The target is a DUF2239 domain-containing protein from Deinococcus.

Target sequence: MSTYTAFLGQARLITAPLPELLGEVKRHLDAAGEALPLLIFDDRSGEPVDFNFQGSLAQVLARHLPPDPAPLGKAPEGREVRLLPRQWAWLDAQPGGASAALRRMVDEQRKTGAGRERARLATEATSRFLTTLAGELDGLEDVQRALYAKDRARFEALLFASSWPEGISAHALYLAQPAFGED

Starting minibinder sequence: MSEEEERERERRRYEGKLEAVRFFIEITEDHIARMQNPLLKEFFKKLYEKFKERERKYEWILKFIYP

Structure prediction before any mutation:
């Protein structure tokens, strides 16, 4: 489940799926205005995102939520895939034929590569988040080095030993969990 | 620990800091180029200048303190 996170200055306001995040941020803006810097992050990428909150909540949701999905809901049973003739020949020779071989290979690649890809994406997301919100905080470079060294103990120790705002440290930990080889 | 070993440890520490801050500069440059909201653009420009100041500090330390 992908989340977004909103910060008002250095204080974490909410981490939630996009519809809930937009609602809570809109409520805050309508009540308090734009007194503090608002920064919203896509937690999958760590990228800051800029939403347009003009108008009603319904207009905000319509503007920024994904369009309706394709008609229904029924997964396609097959799709055209083009491979080289020698690749088809090899697949057809596998136990159960090409379809069974492809299913096994996709499943194996998802298991083998998913952990590494998830760790890489989490590392990058954490680093981008820290660059944006921890850029003026003491020790940022050391935290970054620990993150990229895959040194979980040092990363956590640096975050907890610092005088960093609690919301920033907690969110960095939240983003970084898959970076250290956790599934 | 010898004085030479301590200096080498400090040099490596600042080399690591320099590498990190250069990475932050690249991220910040990308945000400045891509952000359309002028308030966010200005926020990242200020952040960029702070990282550049730290980059110059680490470069000076490595050149003159731990050559």
């Amino acid at each position: 489940m992908s989340t977004y996170t909103a910060f008002l200055g250095q204080a974490r306001l909410i981490t939630a799926p996009l519809p809930e995040l937009l609602g809570e941020v809109k409520r805050h803006l309508d009540a308090a205005g734009e007194a503090l810097p608002l920064l919203i992050f896509d937690d999958r990428s760590g990228e800051p995102v800029d939403f347009n909150f003009q108008g009603s909540l319904a207009q905000v949701l319509a503007r920024h939520l994904p369009p309706d999905p394709a008609p229904l809901g029924k997964a396609p049973e097959g799709r055209e895939v083009r491979l080289l003739p020698r690749q088809w020949a090899w697949l057809d020779a596998q136990p159960g034929g090409a379809s069974a071989a492809l299913r096994r290979m996709v499943d194996e690649q998802r298991k083998t590569g998913a952990g590494r890809e998830r760790a890489r994406l989490a590392t990058e997301a954490t680093s981008r988040f820290l660059t944006t919100l921890a850029g003026e905080l003491d020790g940022l470079e050391d935290v970054q080095r620990a993150l990229y060294a895959k040194d979980r103990a040092r990363f956590e120790a640096l975050l907890f030993a610092s005088s960093w705002p609690e919301g920033i440290s907690a969110h960095a930990l939240y983003l970084a969990q898959p970076a250290f080889g956790e599934d | 620990m010898s004085e030479e070993e301590e200096r080498e440890r400090e040099r490596r520490r600042y080399e690591g800091k320099l590498e990190a801050v250069r990475f932050f500069i690249e991220i910040t440059e990308d945000h400045i180029a891509r952000m359309q909201n002028p308030l966010l653009k200005e926020f990242f420009k200020k952040l960029y200048e702070k990282f550049k100041e730290r980059e110059r500090k680490y470069e000076w330390i490595l050149k003159f303190i731990y050559p």

All structures and outcomes here are computed predictions, and none has been confirmed by experiment.

## Design 1: positions 28 and 34

Thr28Gln and Arg34Leu, both in the binder's first helix, are predicted to destabilize the complex greatly. In the starting sequence, which serves as the working design, Thr28 only grazes the target's Thr131 and Arg34 has no consistent partner. The variant cannot be placed reliably on the target, a loss these sparse contacts do not explain.

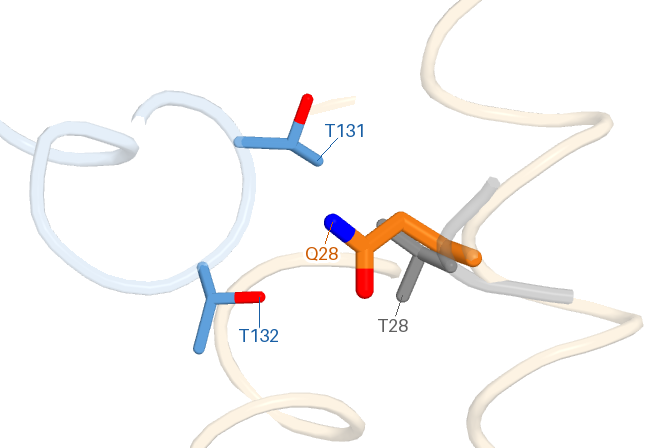
Thr28Gln overlaid on the working design's pose near target Thr131 and Thr132, with the old side chain gray, the new one orange and target residues blue. Only one of the repeated predictions is pictured each time, with dashes for its possible hydrogen bonds; the description keeps to bonds found in a majority of the models.

## Design 2: position 31

His31Phe is predicted to weaken binding sharply. The binder's His31 donates a hydrogen bond to Glu47 and rests against Pro48, both on a target strand, whereas the variant has no dependable pose. Phenylalanine keeps a ring but offers no polar group, which may make it a poor neighbor for the charged glutamate.

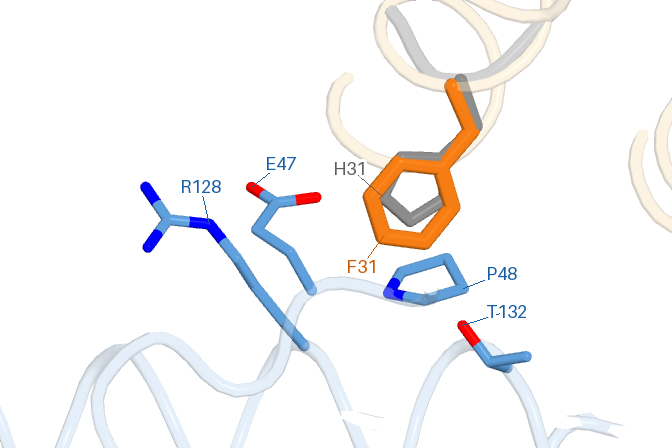
His31Phe overlaid on the working design's pose, with target Glu47, Pro48, Arg128 and Thr132.

## Design 3: positions 20 and 51

The pair Ala20Glu and Phe51Asn is computed to be highly unfavorable. Ala20 fits against the target's Glu141 and Gln144, while Phe51, in the binder's second helix, covers target Thr131, Gly135 and Leu140. No clear binding mode survives. Either replacement could be responsible, since one brings a negative charge toward Glu141 and the other removes a broad nonpolar surface.

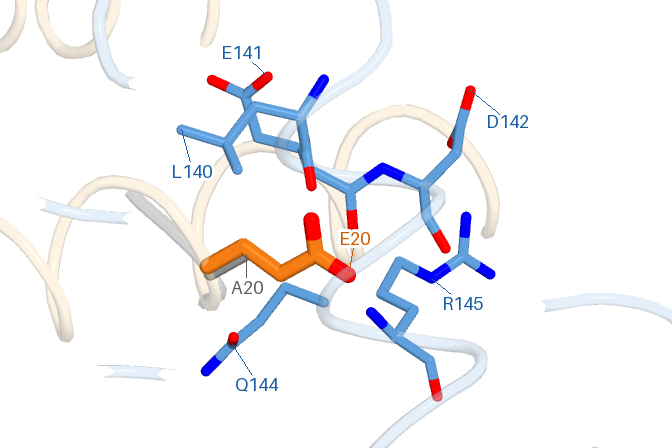
Ala20Glu overlaid on the working design's pose, with target Leu140, Glu141, Asp142, Gln144 and Arg145.

## Design 4: position 6

Glu6Leu is predicted to be neutral. The position lies early in the binder's first helix, and neither side chain makes lasting contact with the target, which probably explains why the lost charge matters little. The replacement is not kept.

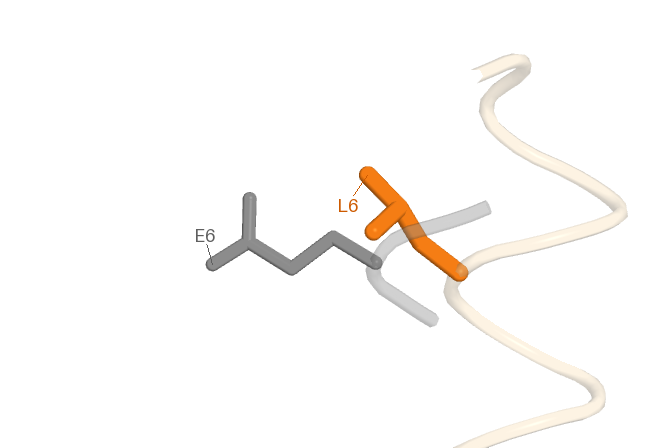
Glu6Leu, with no target residue near enough to be drawn.

## Design 5: positions 12, 24, 47 and 54

Together, Arg12Ile, Phe24Tyr, Leu47Val and Arg54Phe are predicted to diminish binding severely. Arg12 merely brushes the target's Arg145, but the other three are well engaged. Phe24 sits among target Thr131, Leu140, Glu141 and Gln144, and Leu47 lies over target Thr132 and Gly135. Arg54 forms a hydrogen bond to the Gly135 backbone and a salt bridge with Glu141, neither of which a phenylalanine side chain can supply. The variant's placement is uncertain, and the loss cannot be assigned to one replacement.

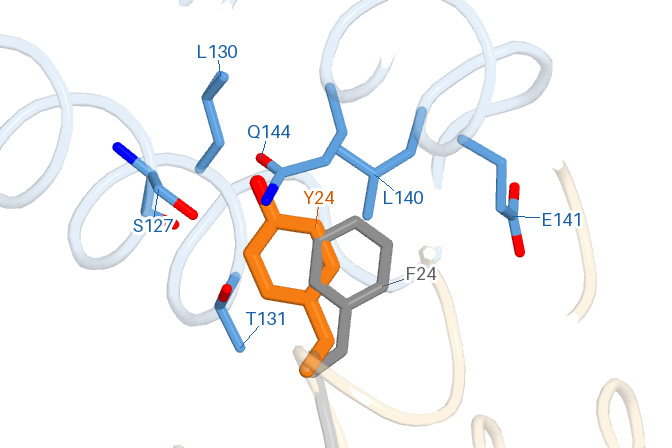
Phe24Tyr overlaid on the working design's pose, with target residues including Thr131, Leu140, Glu141 and Gln144.

## Design 6: positions 16 and 23

Gly16Glu with Phe23Met is predicted to leave binding essentially unchanged. Where Gly16 hardly reaches the target's Arg145, the glutamate lies against it and forms a salt bridge. Position 23 trades the phenylalanine's contact with target Gln144 for a methionine contact with target Tyr148. The new ion pair may be too exposed to add much, or the two effects may cancel. Neither replacement is carried forward.

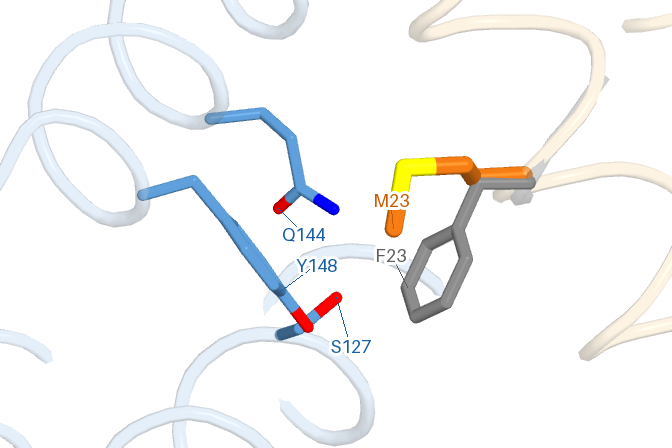
Phe23Met with target Ser127, Gln144 and Tyr148.

## Design 7: position 24

On its own, Phe24Tyr is predicted to be strongly deleterious. The phenylalanine nestles among the target's Thr131, Leu140, Glu141 and Gln144, yet adding one hydroxyl leaves the binder without a trustworthy pose. The site likely lacks room or a hydrogen-bonding partner for that group. This replacement could by itself account for the result of design 5.

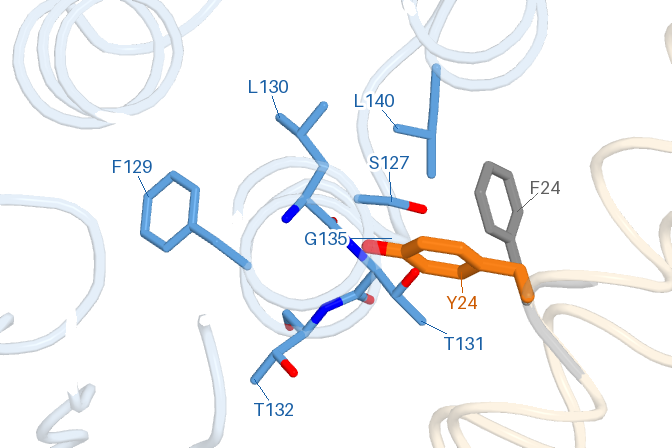
Phe24Tyr overlaid on the working design's pose, with target residues including Ser127, Leu130, Thr131 and Leu140.

## Design 8: positions 20, 24, 44 and 51

Combining Ala20Val, Phe24Tyr, Phe44Lys and Phe51Gln is computed to be very unfavorable. Valine adds bulk where Ala20 meets target Glu141 and Gln144. Lysine replaces a ring lying on target Pro48 and Thr132, and glutamine replaces the one over target Thr131, Gly135 and Leu140. The complex is left poorly defined, but because Phe24Tyr does that alone, little can be concluded about the other three.

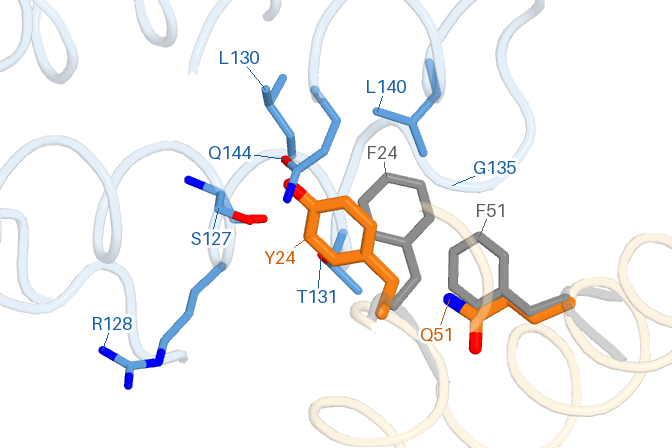
Phe24Tyr and Phe51Gln overlaid on the working design's pose, with target residues including Thr131, Gly135, Leu140 and Gln144.

## Design 9: positions 43, 44, 47 and 51

Phe43Val, Phe44Pro, Leu47Gln and Phe51Leu are together predicted to destabilize the complex severely. The original residues form a nonpolar stripe along the binder's second helix, running from the target's Leu39 past Pro48 and Thr132 to Gly135 and Leu140. The variant finds no settled position. Losing three aromatic rings, adding a polar amide and putting proline inside a helix are all plausible causes.

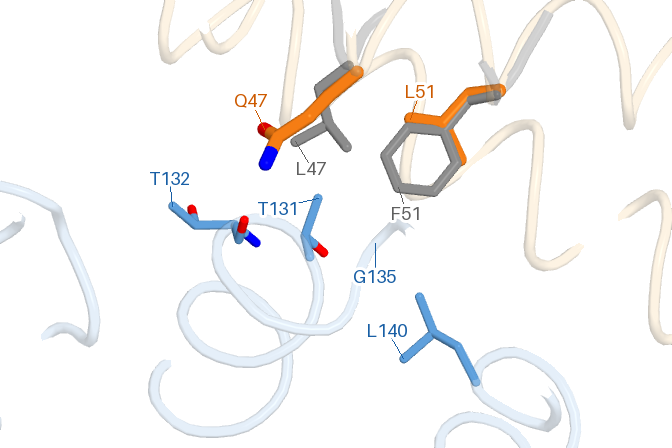
Leu47Gln and Phe51Leu overlaid on the working design's pose, with target Thr131, Thr132, Gly135 and Leu140.

## Design 10: positions 35 and 47

A large drop in binding is predicted for Met35Arg with Leu47His. Met35, in the loop between the binder's helices, leans on the target's Pro48, and Leu47 covers target Thr132 and Gly135. No reliable pose emerges for the variant. Both replacements put polar groups where nonpolar side chains fit closely, which may be costly, although their effects are not separated.

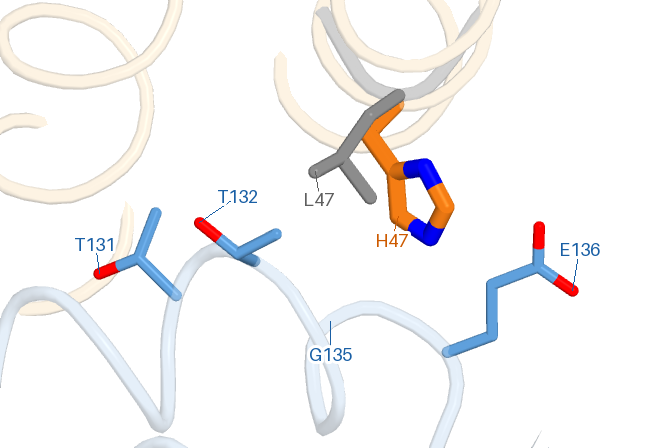
Leu47His overlaid on the working design's pose, with target Thr131, Thr132, Gly135 and Glu136.

## Design 11: position 40

Leu40Tyr is predicted to strengthen binding. Near the start of the binder's second helix, Leu40 touches only the target's Asp50. Tyrosine keeps that contact, extends onto target Leu39 and makes a hydrogen bond to the backbone of target Leu38. Its longer reach and polar tip probably secure this end of the binder to the target strand. This becomes the working design.

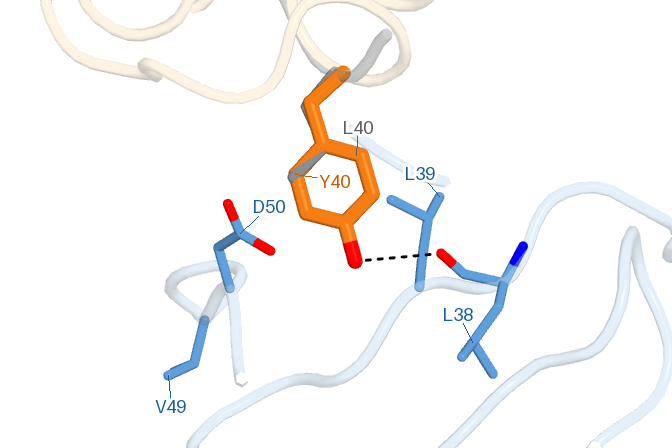
Leu40Tyr with target Leu38, Leu39, Val49 and Asp50.

## Design 12: positions 19, 24, 40 and 43

The set Glu19Met, Phe24Leu, Tyr40Phe and Phe43Met is predicted to be highly deleterious. Glu19 has no regular target partner. The other replacements shrink the side chain beside target Thr131 and Leu140, remove the hydroxyl that can bond to the target's Leu38 backbone, and take a ring off target Leu39. With the variant's pose unresolved, their separate costs are unknown.

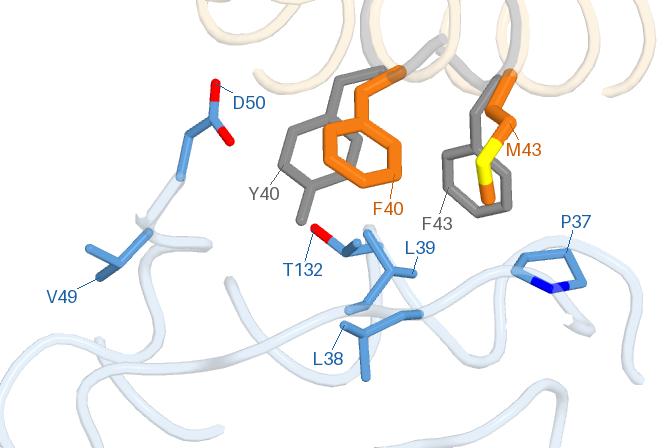
Tyr40Phe and Phe43Met overlaid on the working design's pose, with target residues including Leu38, Leu39, Asp50 and Thr132.

## Design 13: positions 23 and 44

Phe23His and Phe44His are jointly predicted to boost binding. In the working design, Phe23 only skims target Ser127, Thr131, Gln144 and Tyr148, whereas His23 settles against Tyr148. His44 retains the phenylalanine's contact with target Thr132 but gives up Pro48. The binder's Lys50 also regains a salt bridge with target Glu136 that the starting design has. Smaller, more polar rings may suit these partly polar surroundings, though neither can be credited alone. Both join the working design.

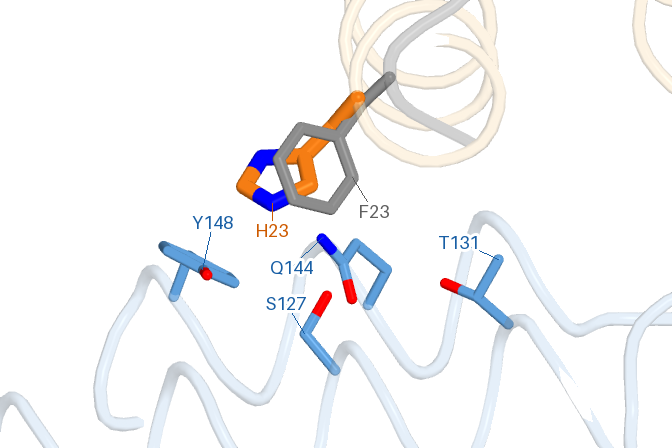
Phe23His with target Ser127, Thr131, Gln144 and Tyr148.

## Design 14: positions 13 and 27

Arg13Pro with Ile27Leu is predicted to weaken binding substantially. Position 13 stays in marginal contact with the target's Arg145, and Leu27 meets target Arg128 and Thr131 just as isoleucine does. The binder's His23 exchanges its contact with target Tyr148 for a hydrogen bond to Ser127. These small shifts do not explain so large a loss. Proline may distort the first helix, or leucine's different branching may fit less well.

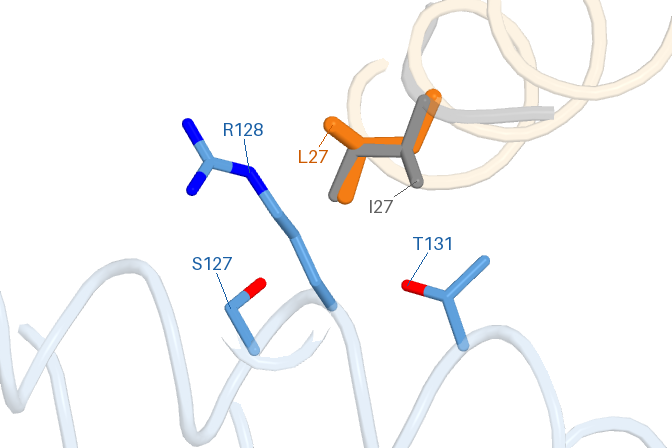
Ile27Leu with target Ser127, Arg128 and Thr131.

## Design 15: position 24

Made alone, Phe24Leu is computed to be strongly unfavorable. Leucine still reaches the target's Leu140 and Gln144 but loses Thr131 and Glu141. Elsewhere, the binder's Val21 comes against Glu141, and its His44 slips off target Thr132. Taken with Phe24Tyr, this suggests a site closely matched to phenylalanine, which leucine underfills and in which a hydroxyl is poorly accommodated.

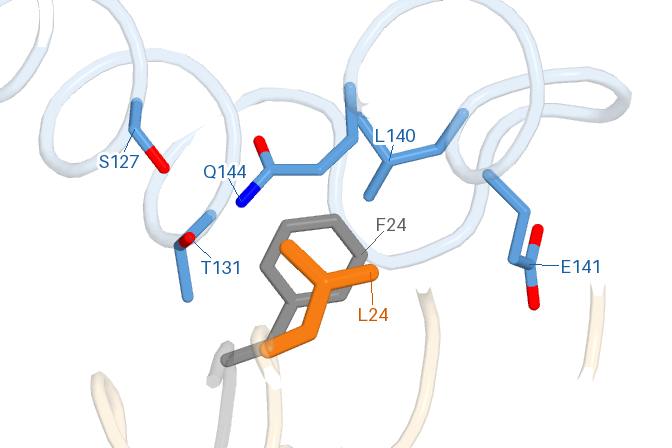
Phe24Leu with target Ser127, Thr131, Leu140, Glu141 and Gln144.

## Design 16: positions 9, 31, 39 and 40

Arg9Glu, His31Tyr, Leu39Trp and Tyr40Ile are together predicted to be beneficial. Position 9 remains clear of the target. Tyr31 lies against target Glu47 and Pro48 without the histidine's hydrogen bond, so that bond appears dispensable here. Unlike the phenylalanine of design 2, tyrosine still carries a polar group, which may matter.

The binder's Leu39 has no steady partner, but Trp39 reaches the target's own Leu39. Ile40 loses the tyrosine's contact with that leucine and its bond to the target's Leu38 backbone, and only grazes target Pro48 and Asp50. Tryptophan may therefore take over the hold on this strand.

The binder's His44 also gains a hydrogen bond to target Thr132, and its Asp30 forms a salt bridge with target Arg128, although its Arg34 moves near that same positive charge. No single replacement can claim the gain, and all four are kept.

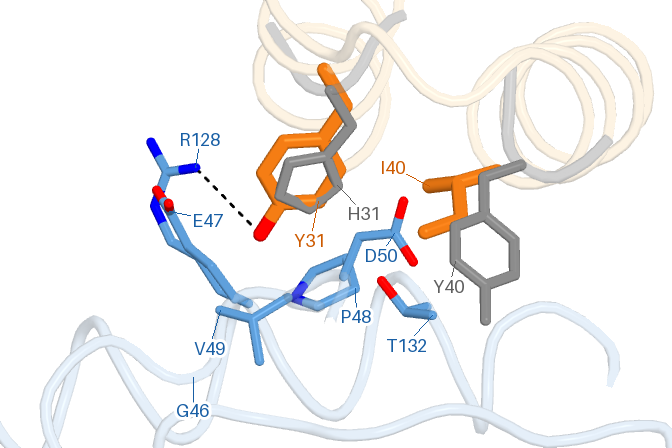
His31Tyr and Tyr40Ile with target residues including Glu47, Pro48, Asp50, Arg128 and Thr132.

## The resulting binder

Design 16 is the best overall. It is predicted to bind far more strongly than the starting design, with a confidently modelled interface. Relative to the start, it carries Arg9Glu, Phe23His, His31Tyr, Leu39Trp, Leu40Ile and Phe44His.

Final sequence: MSEEEEREEERRRYEGKLEAVRHFIEITEDYIARMQNPWIKEFHKKLYEKFKERERKYEWILKFIYP

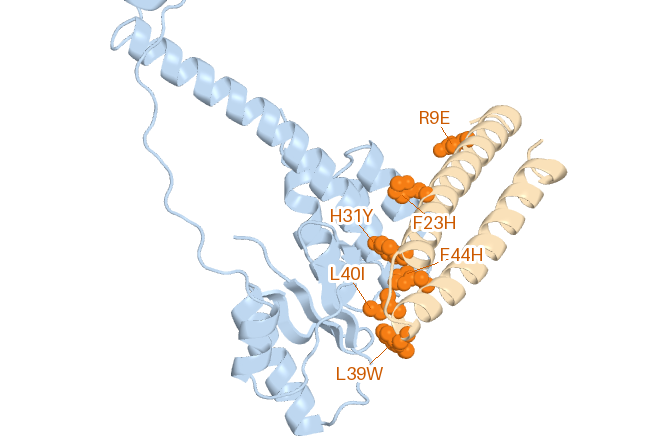
The whole final complex, with the target pale blue, the binder pale orange and side chains that differ from the start as orange spheres.

## What the target wants

The predictions favor a nonpolar center over the target's Thr131, Thr132, Gly135 and Leu140. The clearest requirement is phenylalanine at binder position 24, where tyrosine and leucine each carry a large predicted cost. Ile27, Leu47 and Phe51 complete this center, with the small Ala20 alongside. They look worth keeping, though they are replaced only in combinations.

Around that center, the modelled complex uses polar partners for the target's polar groups. The binder's Arg54 and Tyr58 engage Glu141, Lys17 pairs with Asp142, Asp30 with Arg128, Arg34 with Glu47, and Asn37 bonds to Asp50. Histidines at binder positions 23 and 44 are favored as a pair, with only His44 holding a clear contact in the final complex.

Along the target's strands, the predictions favor a ring with a polar group at binder position 31, supported by Met35 on Pro48. They also favor a large aromatic side chain joining Phe43 on the target's Leu39, either Tyr40 or, in the final combination, Trp39. They argue against phenylalanine at position 31 and, less directly, against proline within either helix or polar replacements in the nonpolar center.